# Mutating a minibinder against Dyadobacter SecB

The target is the protein-export chaperone SecB from Dyadobacter. The binding site is an exposed strand edge, together with neighboring loops and helices, and the binder is an 82-residue miniprotein. Nothing here has been assayed: all structures and effects on binding are model predictions.

Target sequence: MASFRIKKVFLVESTFKLDPSVNPGESVEFTLEVVMTNRQTVDETMIISVEVNVNGFGADRIDLLQMAVRMDGLFDLESDLPGPNEDYLANVNAPAIIYPFIREHIASITAKSGIEAILLPPFNFVEQYQKMQERIDAEGEK

Starting binder: GEREREVREEEVRVRARFRIERDGDVRLKVEVEVNGSKKIEIEVDSNRVDIKIRYGDRIIRVRVEVRVRDGQIEIAIAIEVN

Folding the sequences together gives this model.
Amino acid sequence: MASFRIKKVFLVESTFKLDPSVNPGESVEFTLEVVMTNRQTVDETMIISVEVNVNGFGADRIDLLQMAVRMDGLFDLESDLPGPNEDYLANVNAPAIIYPFIREHIASITAKSGIEAILLPPFNFVEQYQKMQERIDAEGEK
Amino acid sequence: GEREREVREEEVRVRARFRIERDGDVRLKVEVEVNGSKKIEIEVDSNRVDIKIRYGDRIIRVRVEVRVRDGQIEIAIAIEVN
Repeated sequence: MASFRIKKVFLVESTFKLDPSVNPGESVEFTLEVVMTNRQTVDETMIISVEVNVNGFGADRIDLLQMAVRMDGLFDLESDLPGPNEDYLANVNAPAIIYPFIREHIASITAKSGIEAILLPPFNFVEQYQKMQERIDAEGEK
Repeated sequence: GEREREVREEEVRVRARFRIERDGDVRLKVEVEVNGSKKIEIEVDSNRVDIKIRYGDRIIRVRVEVRVRDGQIEIAIAIEVN
């Protein structure tokens, strides 16, 4: 069975700015962006980066909130089986280890600001019988 | 031979744009990009989205839920790559 060893999980960026003069009870617009990057290096080290960017706007697009958090994880691959096991480790298991750390960090910051952003950890699932909501077509010709 | 450089980089970007109205109604738009290529864009008059995108041998599931409660905004996002 393939496995990996956690070398390090560390915070790369943490910025947060809230405009306390903007009332979040009004109509508010948010853009939340999650970026996951997976890079495998030449020495069998796998680097997983998870970055969360939040921009919030009050009425008339007045800046309310800016937040950027990035965490990286370094992992060593201990694989007896090349191919699919490495993809699964890189795309499911390793991000699942990082997400709780970044979720905790975001929750801590937002709890102090009156705005809570919570990232749920990835679910490790096979597409057999997962309860699924219907997909919503993006064409909009309904 | 096949001792190729094992360096590879994959990026998954999920952008959720949502507007919360005074009465607590939520409008939600979700975009998913993989390696700089947009794979889906969906907009709903709902506080939640649960979608799956097949990309090669991968399934990317994105779930977003936004709630407004007692003047607080709760945002839950889960991204799974399978």

The binder's first strand pairs with the target's backbone from Val28 to Gln40, while its sixth strand lies against target Phe30, Leu32, Val34 and Met36. Each mutant is compared with the parent, meaning the best design so far.

## E10R+E11A

Our model suggests that E10R+E11A hinders recognition of the target. Binder position 10 keeps its backbone hydrogen bond to target Asn38, but Ala11 is too short to cover target Val35 as Glu11 did. Binder Ile79 also leaves target Met36. The lost packing may outweigh a new salt bridge from binder Arg8 to target Glu86.

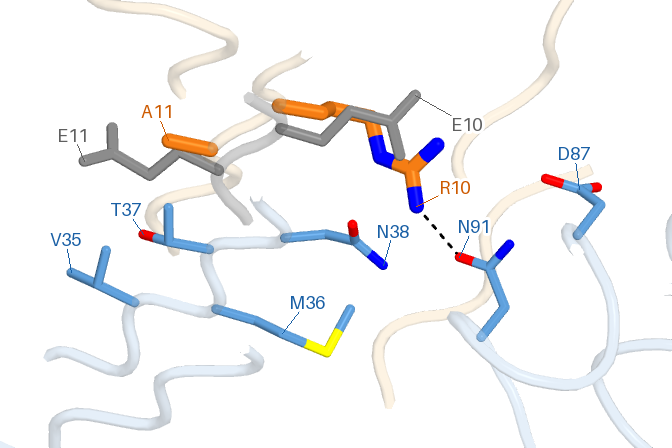
E10R+E11A near target Val35, Thr37 and Asn38, with old side chains gray, new ones orange and target residues blue. Here and below, any dashes link polar atoms that lie close in one sampled model; the discussion ignores those that don't recur across predictions.

## F18I+I79V

With F18I+I79V, the binder is predicted to outperform the parent. Binder Ile18 stays paired with target Phe30 but gives up side-chain contact, and binder Ile75 now reaches that ring. Binder Val79 still touches target Val34 and Met36. Smaller side chains may let the core settle differently, though neither mutation is isolated. This becomes the parent.

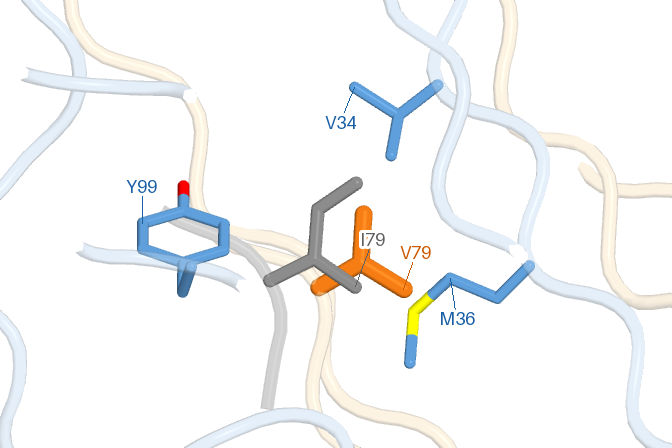
I79V beside target Val34, Met36 and Tyr99.

## V79I+E80F

Grafting V79I+E80F onto the parent leaves its predicted grip about the same. Binder position 79 keeps its partners, while Phe80 trades the glutamate's contact with target Phe125 for target Phe123, Gln128 and Met132. That looks like a sensible home for a ring, so the contacts don't explain the flat result. The parent stays.

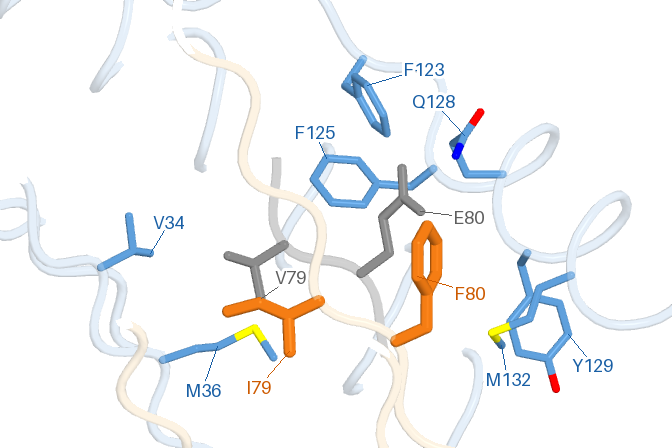
V79I+E80F with target Val34, Met36, Phe123, Gln128 and Met132.

## V12W+E21N

In the model, V12W+E21N weakens recognition. Binder Trp12 lies against target Met36 and hydrogen-bonds to target Asn91, but binder Val79 loses target Val34 and Met36. The indole may be crowding out existing packing. Binder position 21 only grazes the target either way.

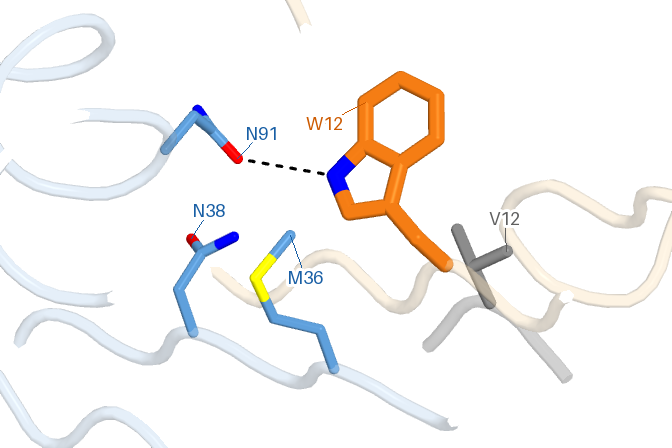
V12W near target Met36, Asn38 and Asn91.

## R22Y+R61K

The R22Y+R61K mutant is predicted to fall far below the parent. Binder Tyr22 loses the arginine's salt bridge and backbone bond to target Glu26, while neither residue at binder position 61 makes steady contact. The pose shifts, and salt bridges to target Glu29 and Glu33 break. Which mutation drives this is unclear.

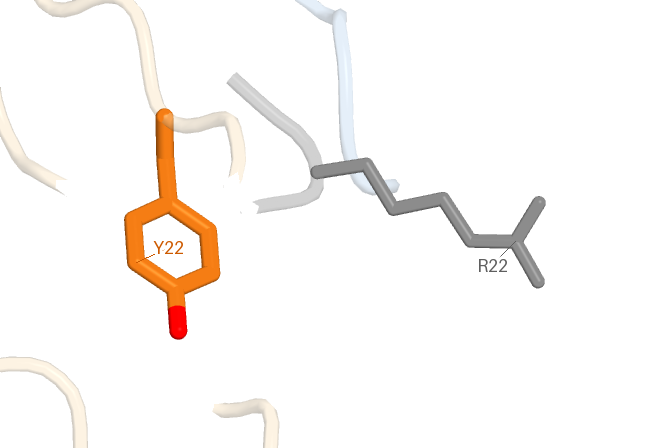
R22Y, with the old binder overlaid on the new pose and no target residue near enough to draw.

## R15Y+I75L

Adding R15Y+I75L greatly loosens the modelled grip. Binder Tyr15 still touches target Thr31 but cannot replace the salt bridge to target Glu33. Binder Leu75 keeps target Phe30 while losing Leu32 and the backbone bond to Leu119. Isoleucine's beta branching generally suits a strand better, which may matter here.

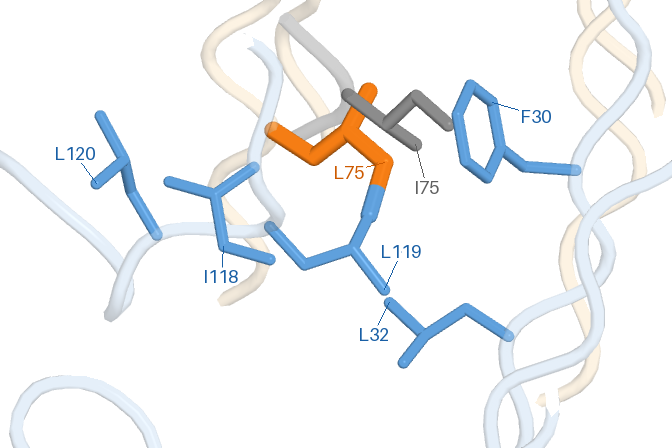
I75L among target Phe30, Leu32 and Leu119.

## R61F+E80F

Our model suggests that R61F+E80F enhances recognition. Binder Arg61 had no steady partner, whereas Phe61 rests on target Met132 and Ile136. Binder Phe80 leaves target Phe125 for Asn91, Phe123, Gln128, Tyr129 and Met132. Since E80F brought no net gain alongside V79I, the benefit may depend on Phe61, or on both rings covering the helix together. Both are carried forward.

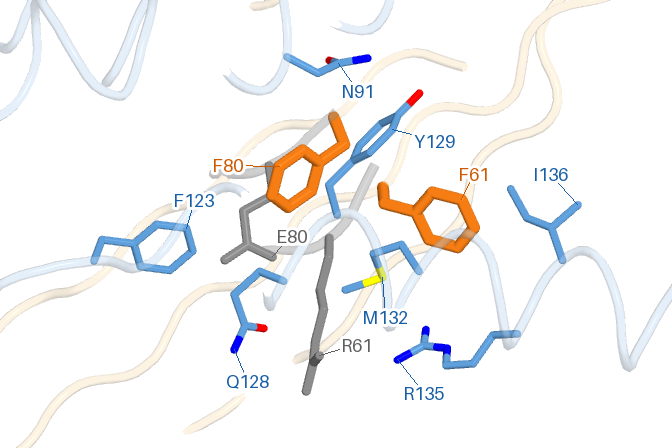
R61F+E80F against target Phe123, Tyr129, Met132 and Ile136.

## V7T+R8A

With V7T+R8A, the binder is expected to underperform the parent. Binder Thr7 picks up target Arg39, but Ala8 retains only the backbone pairing with target Gln40, dropping the arginine's additional hydrogen bond there and its salt bridge to target Glu86. That probably leaves this end of the strand less secure.

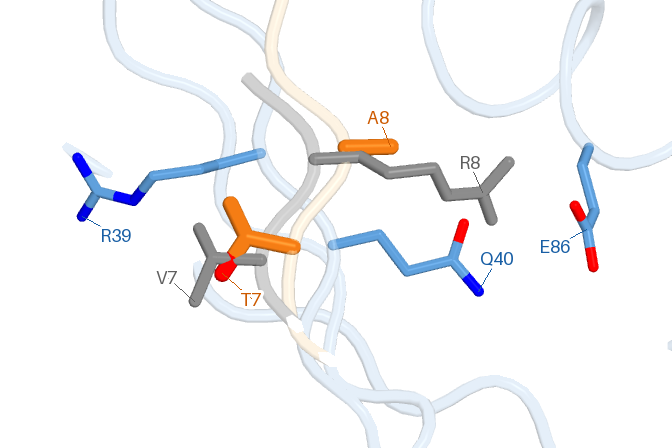
V7T+R8A near target Arg39, Gln40 and Glu86.

## E6R+R13P

Grafting on E6R+R13P sharply loosens the predicted grip. Binder Arg6 exchanges contact with target Val42 for a salt bridge to target Glu86, which binder Arg8 loses. Binder Pro13 abandons target Glu33 and Val35, the pose moves, and the backbone bond to target Asn38 breaks. Proline lacks an amide hydrogen and distorts strands, making it the likelier culprit.

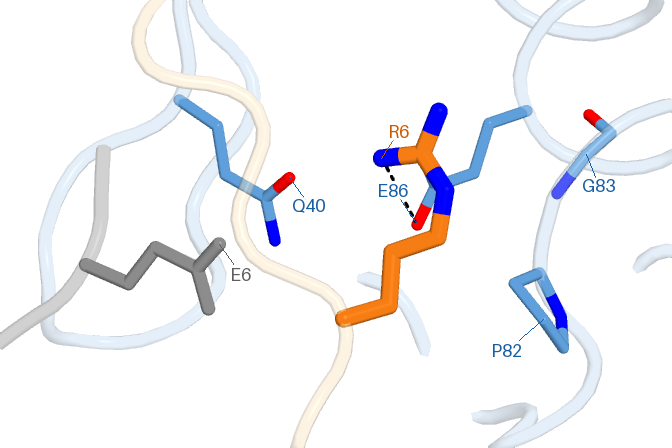
E6R near target Gln40 and Glu86, with the old binder overlaid on the new pose.

## V14F+A16F

The model has V14F+A16F strongly hindering recognition. Both binder positions keep their backbone bonds, to target Val34 and Leu32, and Phe16 adds side-chain contact with the latter. However, the pose shifts and binder Ile18 comes off target Phe30. The rings are probably too bulky together for this face of the strand.

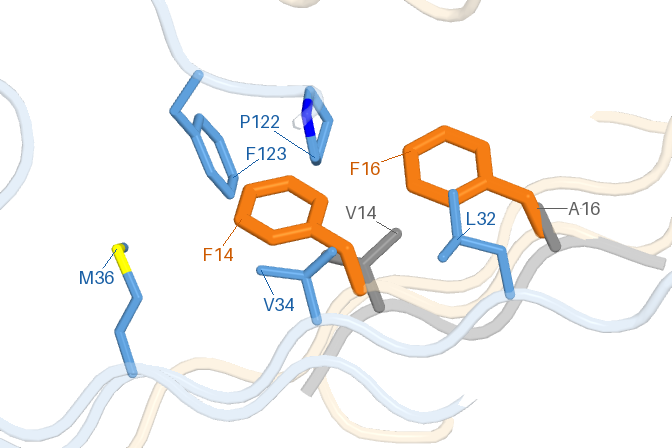
V14F+A16F near target Leu32, Val34 and Phe123.

## E11S+R13H

The E11S+R13H mutant is predicted to do far worse than the parent. The model cannot place it reliably, so its contacts are unknown. In the parent, binder Glu11 and Arg13 both cover target Val35, and Arg13 pairs with target Glu33. Shorter, largely neutral replacements plausibly cannot do those jobs.

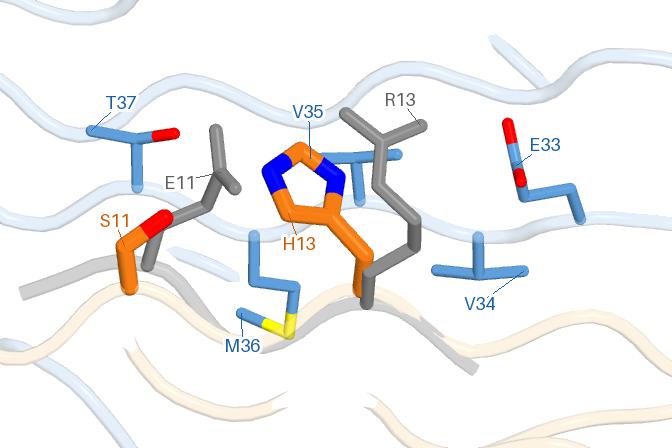
E11S+R13H overlaid on the parent's pose, beside target Glu33 and Val35.

## I18F+F61K

Putting I18F+F61K into the parent greatly weakens its computed hold. Binder Phe18 touches target Phe30 just as isoleucine did. Binder Lys61 keeps target Met132, but loses Ile136 and brings a positive charge near target Arg135. Repulsion and reduced hydrophobic cover are plausible causes, although binder Ile73 also loses its backbone bond to target Ala117.

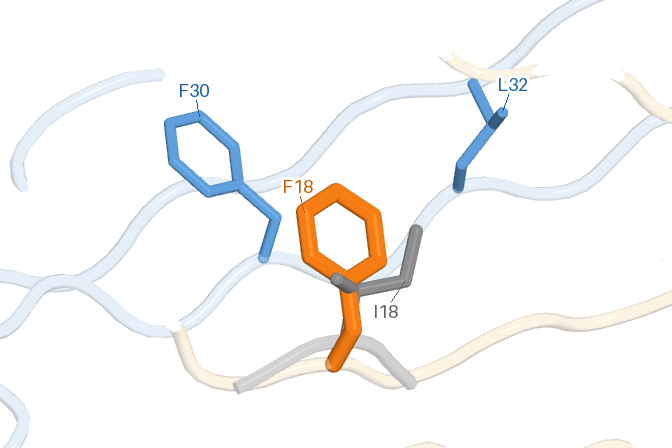
I18F beside target Phe30 and Leu32.

## V12L+D50E

Our model suggests that V12L+D50E badly impairs recognition. Binder Glu50 forms a salt bridge with target Arg135, which the aspartate only brushed. But binder Leu12 loses the backbone bond to target Met36, and binder Ile20 loses its bond to target Val28. Disturbed strand pairing seems to cost more than the ion pair returns.

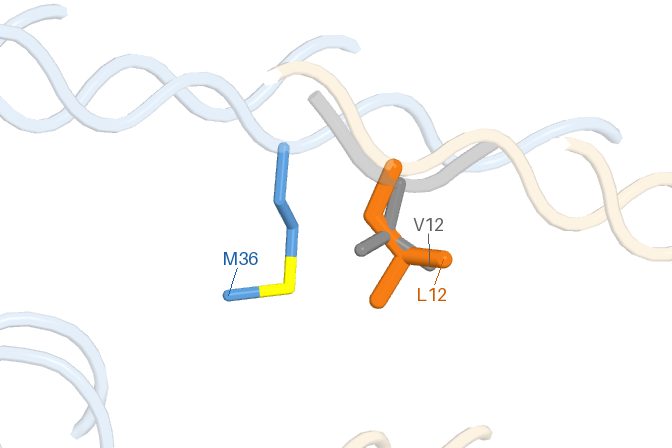
V12L beside target Met36.

## R15Y+K52Q

With R15Y+K52Q, the binder is predicted to trail the parent. Binder Tyr15 again keeps target Thr31 and loses Glu33, while binder Gln52 gives up the lysine's salt bridge to target Glu139. Each mutation removes a positive charge facing a glutamate, so either could contribute.

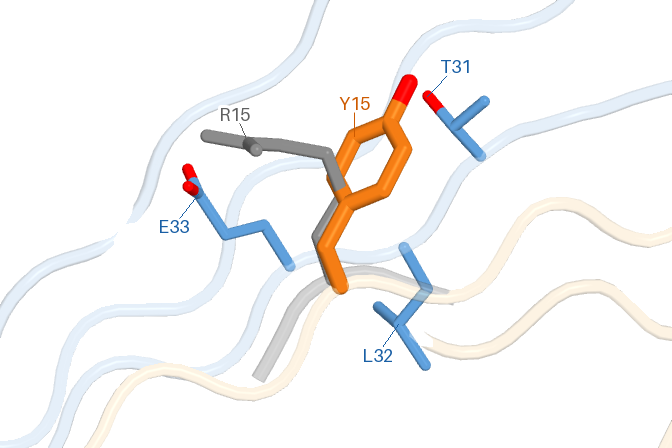
R15Y near target Thr31 and Glu33.

## I20L+V81F

Grafting on I20L+V81F leaves the modelled grip essentially unchanged. Binder Leu20 and Phe81 preserve their backbone bonds to target Val28 and Asn91, respectively, and add side-chain contact with the same residues. Binder Gln72 loses target Leu119. These peripheral positions appear tolerant, but the parent stays.

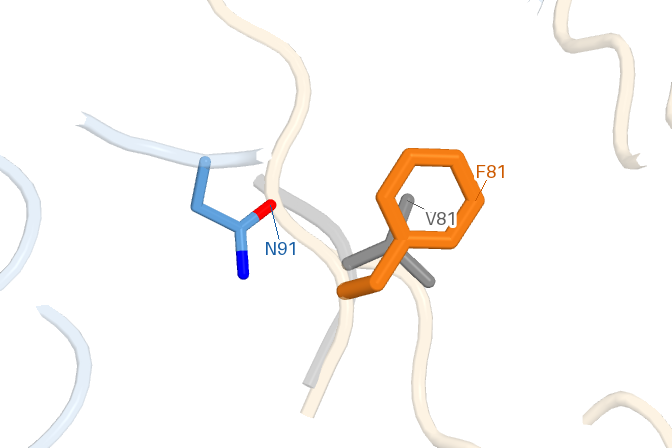
V81F beside target Asn91.

## G71N+V79I

In the model, G71N+V79I improves recognition. Binder Asn71, like the glycine, only skims target Glu116 and Ala117. Binder Val79 touches just target Met36 in this parent, and isoleucine's extra carbon regains target Val34. Better filling is a possible explanation, but earlier mutants show no consistent advantage for Ile79, and Asn71 could affect the loop. This is the new parent.

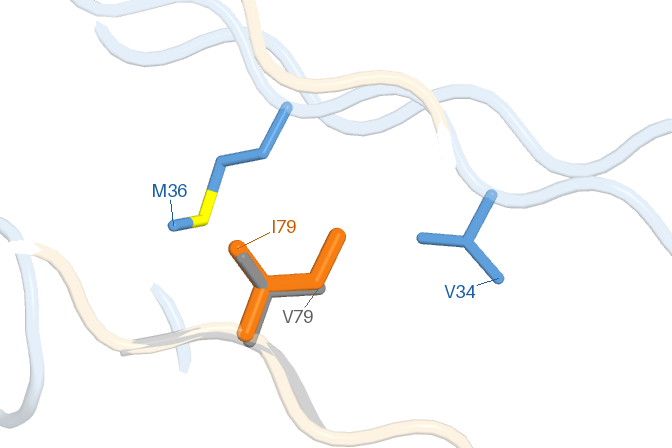
V79I against target Val34 and Met36.

## D50P+F80E

The D50P+F80E mutant is predicted to lag far behind the parent. Binder Pro50 loses the salt bridge that Asp50 now makes with target Arg135. Binder Glu80 returns to target Phe125, vacating the ring's broad site, and binder Phe61 leaves target Met132 as the pose shifts. Lost packing and a proline within a strand could both be responsible.

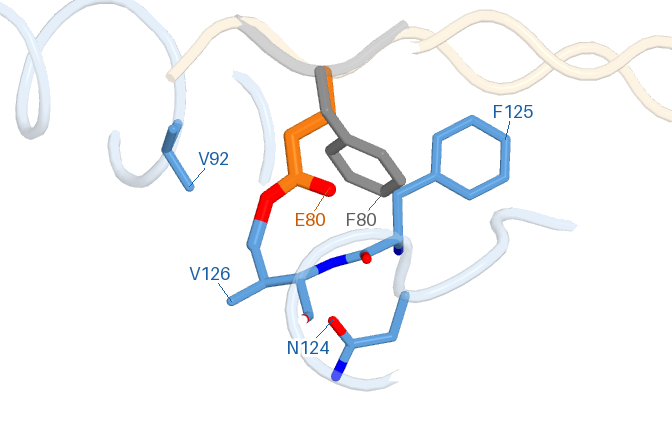
F80E near target Asn124, Phe125 and Val126, with the old binder overlaid on the new pose.

## R22D+K38P

Adding R22D+K38P has little effect on the predicted grip. Binder Asp22 replaces a salt bridge to target Glu26 with a like-charge encounter, and binder position 38 has no steady target contact before or after. That bridge therefore looks dispensable, and its loss probably doesn't explain R22Y+R61K. The parent is retained.

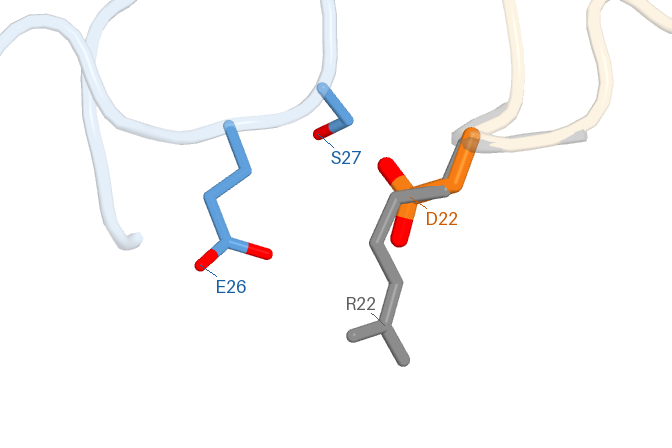
R22D near target Glu26 and Ser27.

## F61E+N71G

Our model suggests that F61E+N71G severely hinders recognition. Binder Glu61 loses the ring's contacts with target Met132 and Arg135, and the binder's salt bridges to target Asp87, Arg135 and Glu139 disappear. Binder position 71 remains marginal. With the earlier Lys61 mutant, this hints that the helix favors a hydrophobic partner over either charge.

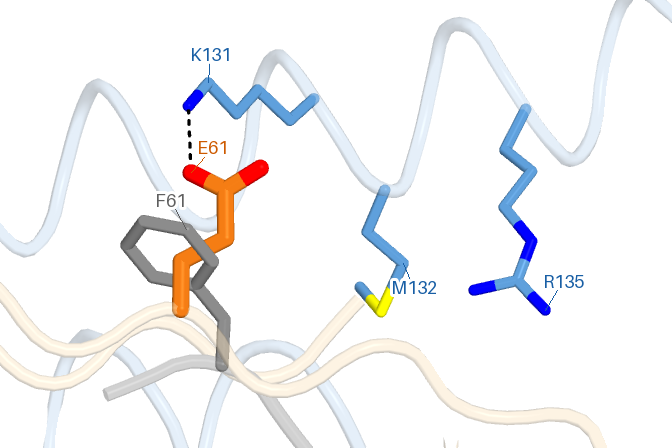
F61E near target Lys131, Met132 and Arg135.

## What SecB wants from a binder

The best design is the G71N+V79I mutant, which differs from the start by F18I+R61F+G71N+E80F, with position 79 back at isoleucine. It is predicted to be far better than the starting binder, and the model is confident in its interface.

Final binder: GEREREVREEEVRVRARIRIERDGDVRLKVEVEVNGSKKIEIEVDSNRVDIKIRYGDRIIFVRVEVRVRDNQIEIAIAIFVN

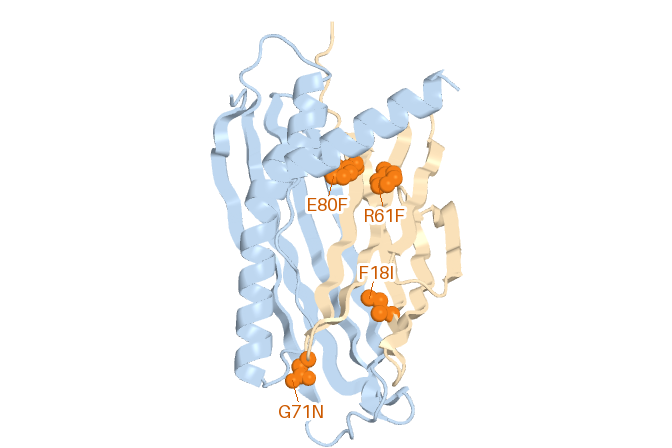
The final complex, with the target pale blue, the binder pale orange and side chains that differ from the start as orange spheres.

The predictions favor unbroken backbone pairing between binder residues 8 to 20 and the target's exposed strand. Binder Val12, Val14 and Ala16 appear best kept compact. On the other face, long side chains at binder positions 11, 13 and 15 cover the target strand, with both arginines meeting target Glu33.

The favored core uses beta-branched binder residues at 18, 73, 75, 77 and 79 against target Phe30, Leu32, Val34 and Met36. Binder Phe61 and Phe80 cover the helix around target Met132, flanked by salt bridges from binder Asp50 and Lys52 to target Arg135 and Glu139. Binder positions 20, 22 and 81 seem more forgiving.

Because mutations came in pairs, individual assignments remain inferences. Still, the predictions argue against proline in the contacting strands, bulky residues at binder positions 12, 14 and 16, shortening binder residues 8, 11 and 13, and charged replacements for Phe61 or Phe80.